The target was a DUF4268 domain-containing protein from Mammaliicoccus.

Target sequence: MTSNQKKIYSVFARLFEEFKVSDQRCWLEIDRNKNGIAINFTHWHDSYESNNKWIAIYENHPESFERLKNHMVEVMRGKALIKKGL

Starting binder: SRQEAIRRLSEQLAGVRTMDEFAAFLENLGELLDEMDRNGEEVDASLEALMDALLRTFKEVRPDFREAKRR

Structure prediction before any mutation:
């Protein structure tokens, strides 16, 4: 297991703490695919064109872990909507 | 020892029945992984097996943990 893999599981643990107490309708998952470990997050809200939007954290992009984690936390706290391109 | 910590986490995961218990397991796992990363420690087969069991939890054992629908 690489340093990126240890870090993405740790990021997931921190996200789940917020997820457990969130009042938002959302989906949080960690899974493995052929390209590695990913965290998948979906948020349902009527402001989105299709009533939902999703974003992912991928293990091979460690430079994005903290930024995306902080964004997902804001969404789970009801303070933001998902913004692609962060 | 590291092996004992991994064994205890594996037992904790096997006993998880609620979201609160799962969150507690993840917190303990995250602390271990953070410590190992700071120390440059390698992951062995026991920890790899634990991580595989975690992934199976979401796909097979408790797929309902993936949705926040508390009321």
């Amino acid at each position: 297991m690489t340093s990126n893999q240890k870090k993405i599981y740790s990021v997931f643990a921190r996200l789940f703490e917020e997820f457990k107490v969130s009042d938002q309708r959302c989906w949080l998952e960690i899974d493995r695919n052929k390209n590695g470990i990913a965290i998948n997050f979906t948020h349902w809200h009527d402001s989105y064109e299709s009533n939902n939007k999703w974003i992912a954290i991928y293990e091979n992009h460690p430079e994005s872990f903290e930024r995306l984690k902080n964004h997902m936390v804001e969404v789970m706290r009801g303070k933001a909507l998902i913004k692609k391109g962060l | 020892s590291r092996q004992e910590a991994i064994r205890r986490l594996s037992e904790q995961l096997a006993g998880v029945r609620t979201m609160d218990e799962f969150a507690a397991f993840l917190e303990n796992l995250g602390e271990l992984l953070d410590e190992m990363d700071r120390n440059g420690e390698e992951v062995d087969a026991s920890l790899e097996a634990l991580m595989d069991a975690l992934l199976r939890t979401f796909k097979e054992v408790r797929p309902d943990f993936r949705e926040a629908k508390r009321r």

All structures and effects described here were predicted by computation, and none was measured in an experiment.

The first mutant combined D37W and A68S. The binder's D37, in helix 2, hydrogen-bonded to target S3 and lay against K6 and K7, while its A68, in helix 3, touched target F19 and paired backbones with C26. Predicted affinity hardly moved, and the starting binder remained the parent sequence. W37 kept only the K6 contact, whereas S68 added hydrogen bonds to the target backbone at Q24 and C26, so a loss may have offset a gain.

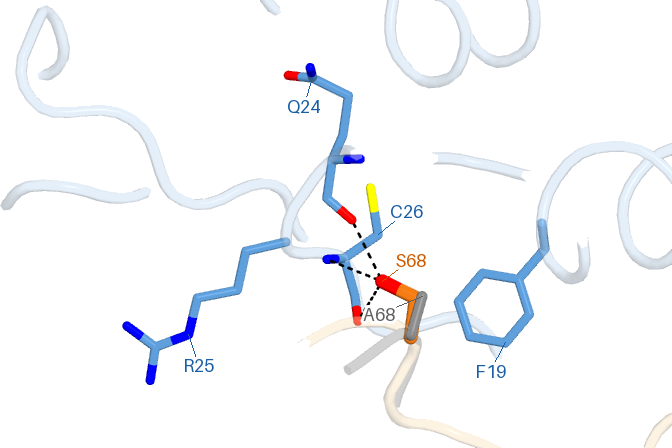
A68S, with the old side chain gray, the new one orange, and target F19, Q24, R25 and C26 blue. Only one of the repeated predictions is pictured each time, with dashes for its possible hydrogen bonds; the text counts only contacts that most of the models share.

D37E lengthened that same aspartate beside target S3, K6 and K7. Predicted affinity stayed about level, and the change was set aside. The glutamate formed salt bridges with both lysines, but such pairs may gain little when they compete with water.

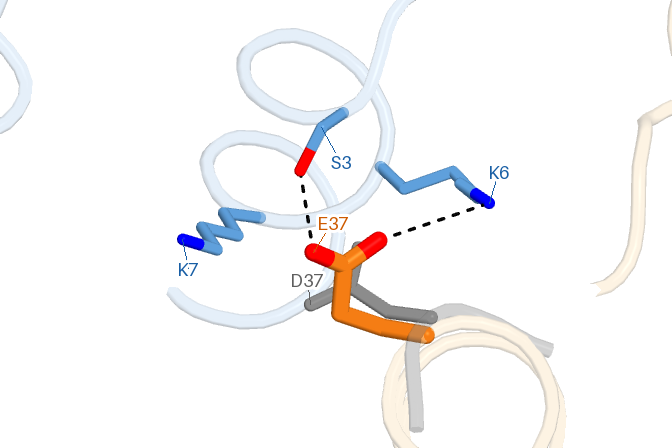
D37E beside target S3, K6 and K7.

A23L and L33P both altered helix 2, where A23 rested on target F16 and K20, and L33 on target Y9. Predicted affinity fell. The binder shifted, with L23 meeting target A13 and F16, P33 only grazing K6, and several contacts to target phenylalanines disappearing. Proline probably disturbed the helix, though the bulkier leucine could also have contributed.

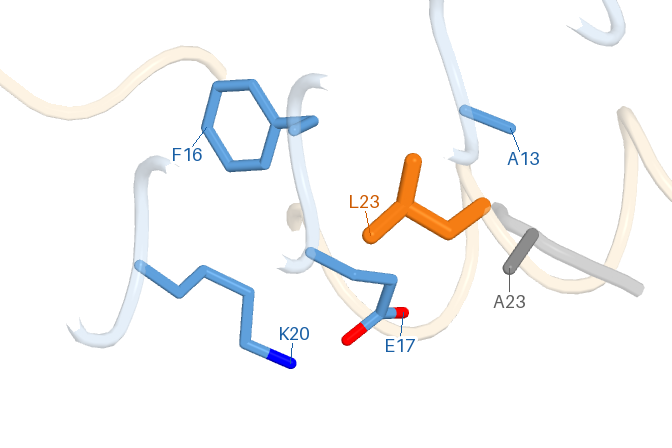
A23L near target A13, F16, E17 and K20, with the old binder overlaid on the new pose.

E31D came with R70A. The binder's E31 only brushed target R14, and its R70 had no stable partner. Predicted affinity rose, and both changes entered the parent sequence. Binder D31 now formed a salt bridge with R14, while A70 skimmed target D23, Q24 and R25. The shorter acid may have suited R14, or removing a positive charge near R25 may have helped.

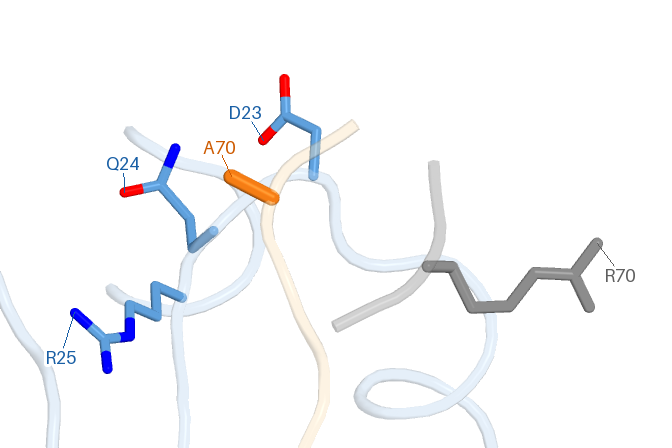
R70A near target D23, Q24 and R25, with the old binder superimposed on the new pose.

V43W replaced a binder loop valine that sat against target M1 and K6. This lowered predicted affinity. The tryptophan touched the same two residues, so the contacts did not explain the loss; the ring may have been awkward for the loop to accommodate.

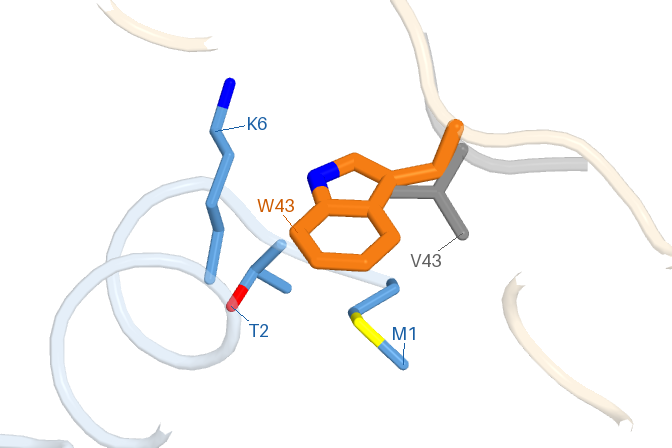
V43W with target M1, T2 and K6.

L33G removed the helix 2 side chain that leaned on target Y9, and predicted affinity dropped. Glycine scarcely reached target K6, and the binder's neighbouring D34 lost its hydrogen bond to target S10. Like proline, glycine probably cost both hydrophobic contact and helix stability.

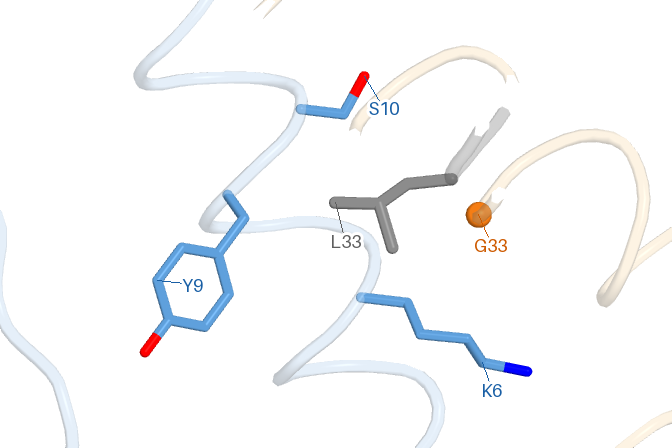
L33G facing target K6, Y9 and S10.

The next mutant paired D37E with V43D. In the parent sequence, D37 contacted target S3 and K7, and V43 contacted target M1 and K6. Predicted affinity was essentially unchanged, and neither change was kept. E37 held the same partners, while D43 left K6 but hydrogen-bonded to the M1 backbone, perhaps an even trade.

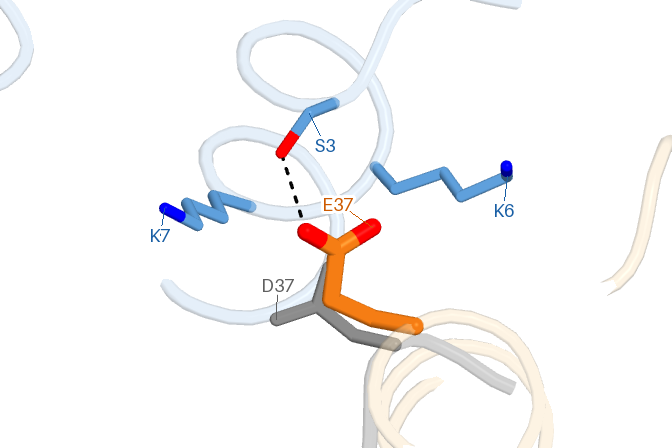
D37E and target residues S3, K6 and K7.

E27L and L55A replaced a binder glutamate close to the like charge of target E17 and a helix 3 leucine lying across target I30, D31 and R32. With predicted affinity about the same, the parent sequence stood. L27 rested against E17, while A55 made only glancing contact with R32. Relief of repulsion may have balanced the lost packing, or both may have mattered little.

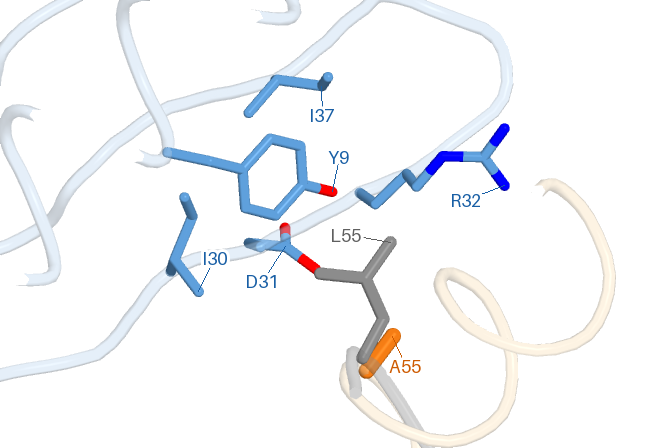
L55A among target Y9, I30, D31, R32 and I37.

M51F changed a helix 3 methionine that touched target M1 and Y9. Predicted affinity rose sharply, and this mutant became the parent sequence. F51 settled against Q5 and Y9 on the target helix. Several contacts with target M1 disappeared, but the binder gained hydrogen bonds from E48 to target Q5 and from the G30 backbone to target R14. The rigid ring probably fitted beside Y9 better than flexible methionine had.

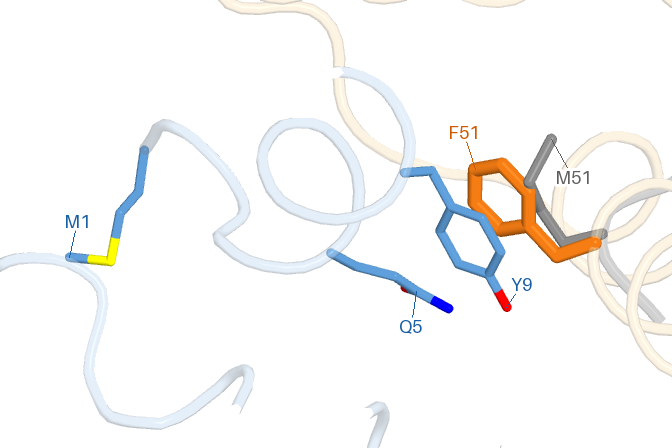
M51F alongside target M1, Q5 and Y9.

M19A was combined with E41D. The binder's M19, in helix 2, covered target F16 and F19, while its loop residue E41 made a backbone hydrogen bond to target K6. The pair reduced predicted affinity. D41 preserved that bond, but A19 barely reached target F16 and K20. Lost hydrophobic cover seemed the likelier cause, although neither change was tried alone.

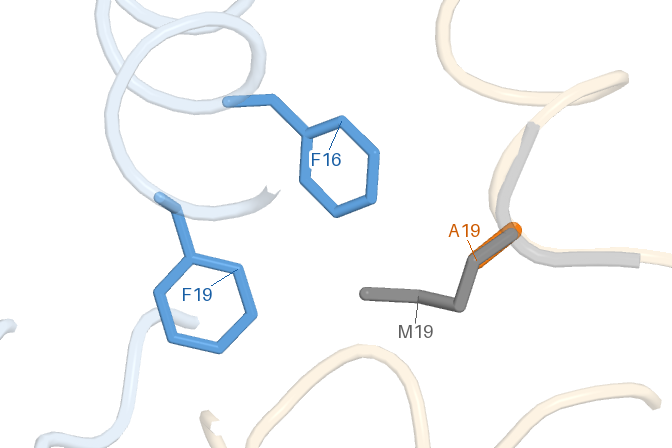
M19A opposite target F16 and F19.

E27D and L55E altered the binder's acid near target E17 and its leucine on target Y9, I30, D31 and R32. Predicted affinity fell steeply. D27 still faced the like charge of E17, and E55 exchanged the I30 and D31 contacts for a hydrogen bond to Y9 and a salt bridge with R32. Since alanine had been tolerated at 55 alongside E27L, partly burying a charge there, or worsening repulsion at 27, was more plausible than lost packing alone.

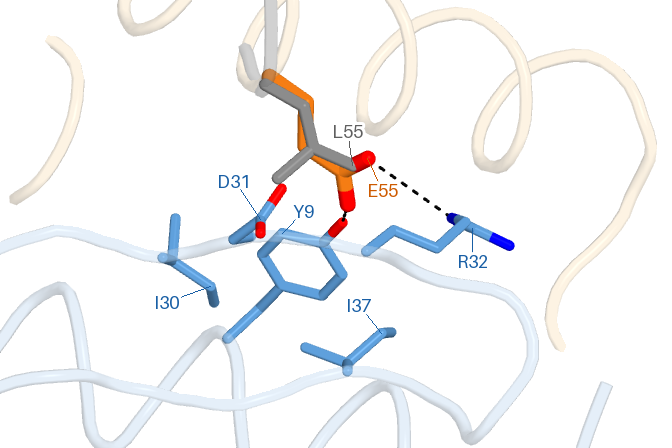
L55E with target Y9, I30, D31, R32 and I37.

D37E was then paired with F65I. Binder D37 lay against target K6 and K7, forming a salt bridge with the latter, while F65 in helix 3 only skirted target F16 and F19. Predicted affinity went up, and both changes were carried forward. E37 bridged both lysines, and I65 nestled among target F16, F19 and W27. Because D37E alone had been neutral in an earlier background, the branched isoleucine's fit among these rings was the likelier contributor.

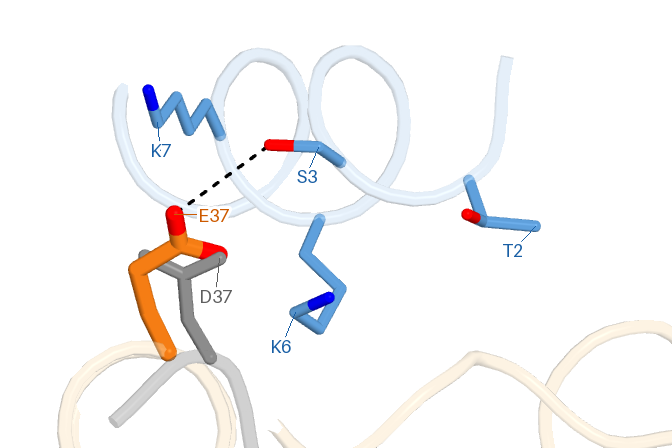
D37E near target T2, S3, K6 and K7.

M19F and D31E changed the binder's methionine on target F16 and its aspartate paired with target R14. Predicted affinity held steady, so the parent sequence was retained. The new phenylalanine reached target F16, F19 and K20, while binder E31 had no lasting partner. Broader packing may have compensated for the missing salt bridge.

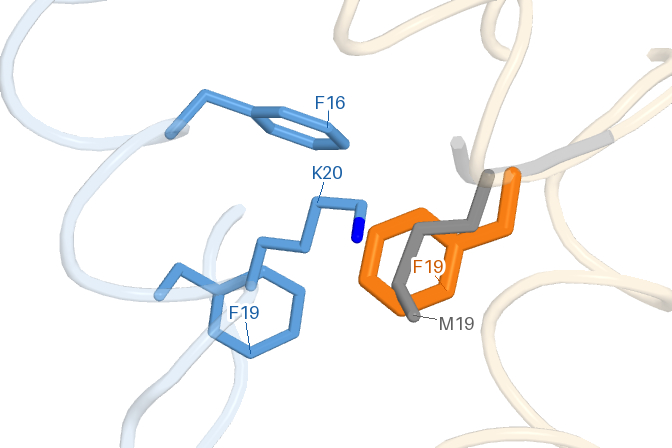
M19F against target F16, F19 and K20.

In the V43D and I65V mutant, the replaced valine had touched target K6, and the isoleucine target F16, F19 and W27. A large fall in predicted affinity followed. D43 hardly engaged target T2 or K6, and V65 retained only W27. Losing both phenylalanine contacts was a plausible cause, though V43D, tolerated earlier, now lacked its hydrogen bond to target M1 and may have shared the blame.

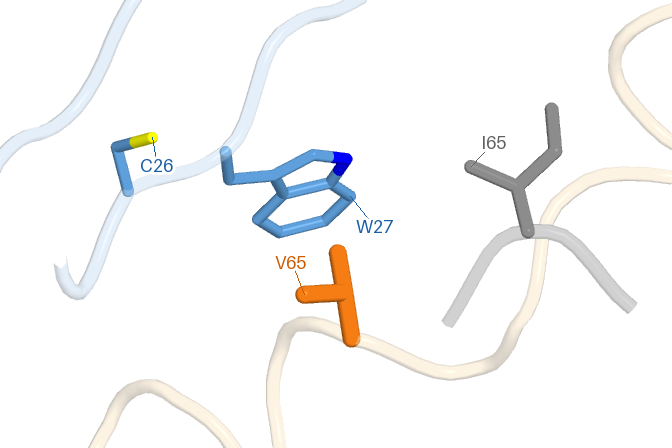
I65V beside target C26 and W27, with the old binder overlaid on the new pose.

E41Y was tried with F58T. The binder's E41 bonded through its backbone to target K6, and its F58, in helix 3, spanned target F12, E29 and I30. Predicted affinity dropped substantially. Y41 kept the backbone bond, but T58 merely grazed I30, and binder I65 lost target F16 and F19. Small, polar threonine probably left a gap between the target's helix and strand, although a cost from the tyrosine could not be excluded.

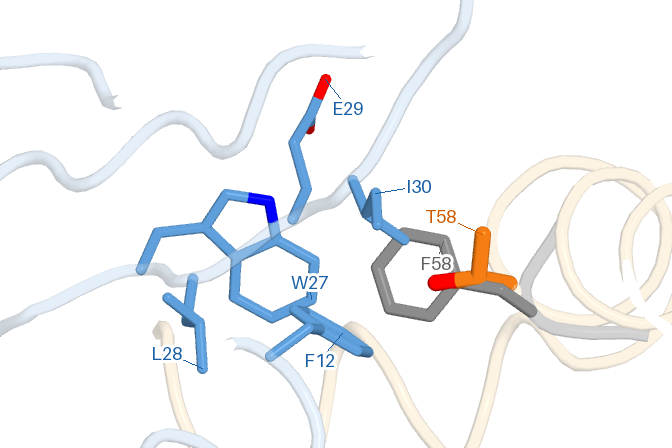
F58T with target F12, W27, L28, E29 and I30.

L33M replaced a binder leucine that by now touched target K6, Y9 and S10. It made no appreciable difference to predicted affinity and was not adopted. M33 contacted only K6, which suggested that a helix-friendly hydrophobic residue mattered more here than the Y9 contact itself.

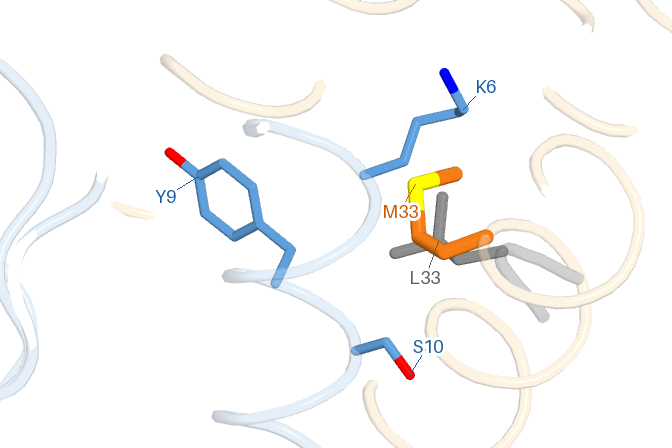
L33M next to target K6, Y9 and S10.

F51W enlarged the binder's ring lying against target Q5 and Y9. Predicted affinity fell a long way. W51 met target M1, Y9 and I37, and the binder moved, losing helix 2 contacts with target F12 and K20. Tryptophan was apparently too large for the space that suited phenylalanine.

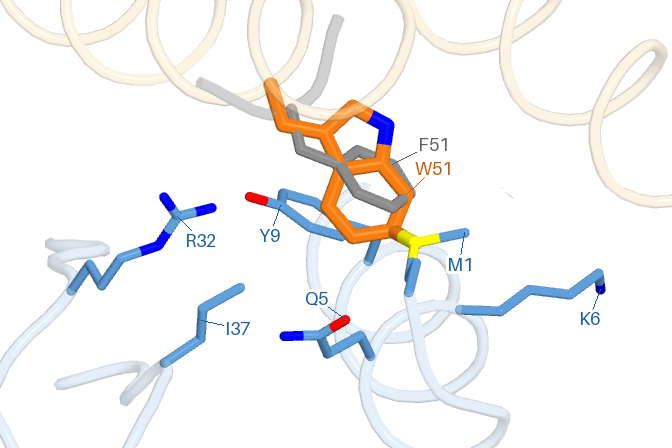
F51W amid target M1, Q5, K6, Y9, R32 and I37.

The best design overall carried E31D, D37E, M51F, F65I and R70A, with a confidently modelled interface and predicted affinity far above that of the starting binder.

Final binder: SRQEAIRRLSEQLAGVRTMDEFAAFLENLGDLLDEMERNGEEVDASLEALFDALLRTFKEVRPDIREAKAR

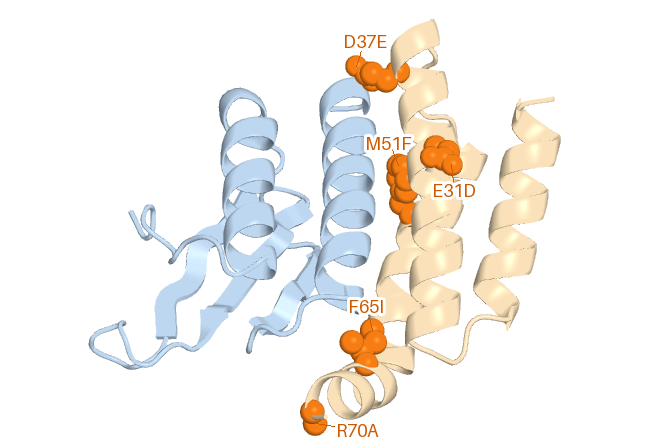
The final complex, with the target pale blue, the binder pale orange, and side chains differing from the start as orange spheres.

Taken together, the predictions favored a binder with well-sized hydrophobic side chains against the target's aromatic residues. The clearest preference was phenylalanine at binder position 51, against target Q5 and Y9. Paired changes also supported binder F58 on target F12 and I30, binder I65 among target F16, F19 and W27, and methionine or phenylalanine at binder position 19 over target F16. Binder position 33 accepted leucine or methionine. Around this core, the binder's acids at 31, 34 and 37 met target R14, K6 and K7, although extra salt bridges did not reliably raise predicted affinity. The predictions disfavored tryptophan at binder positions 43 and 51 and glycine at 33, and, less certainly, proline at 33, glutamate at 55 and smaller side chains at 19, 58 and 65.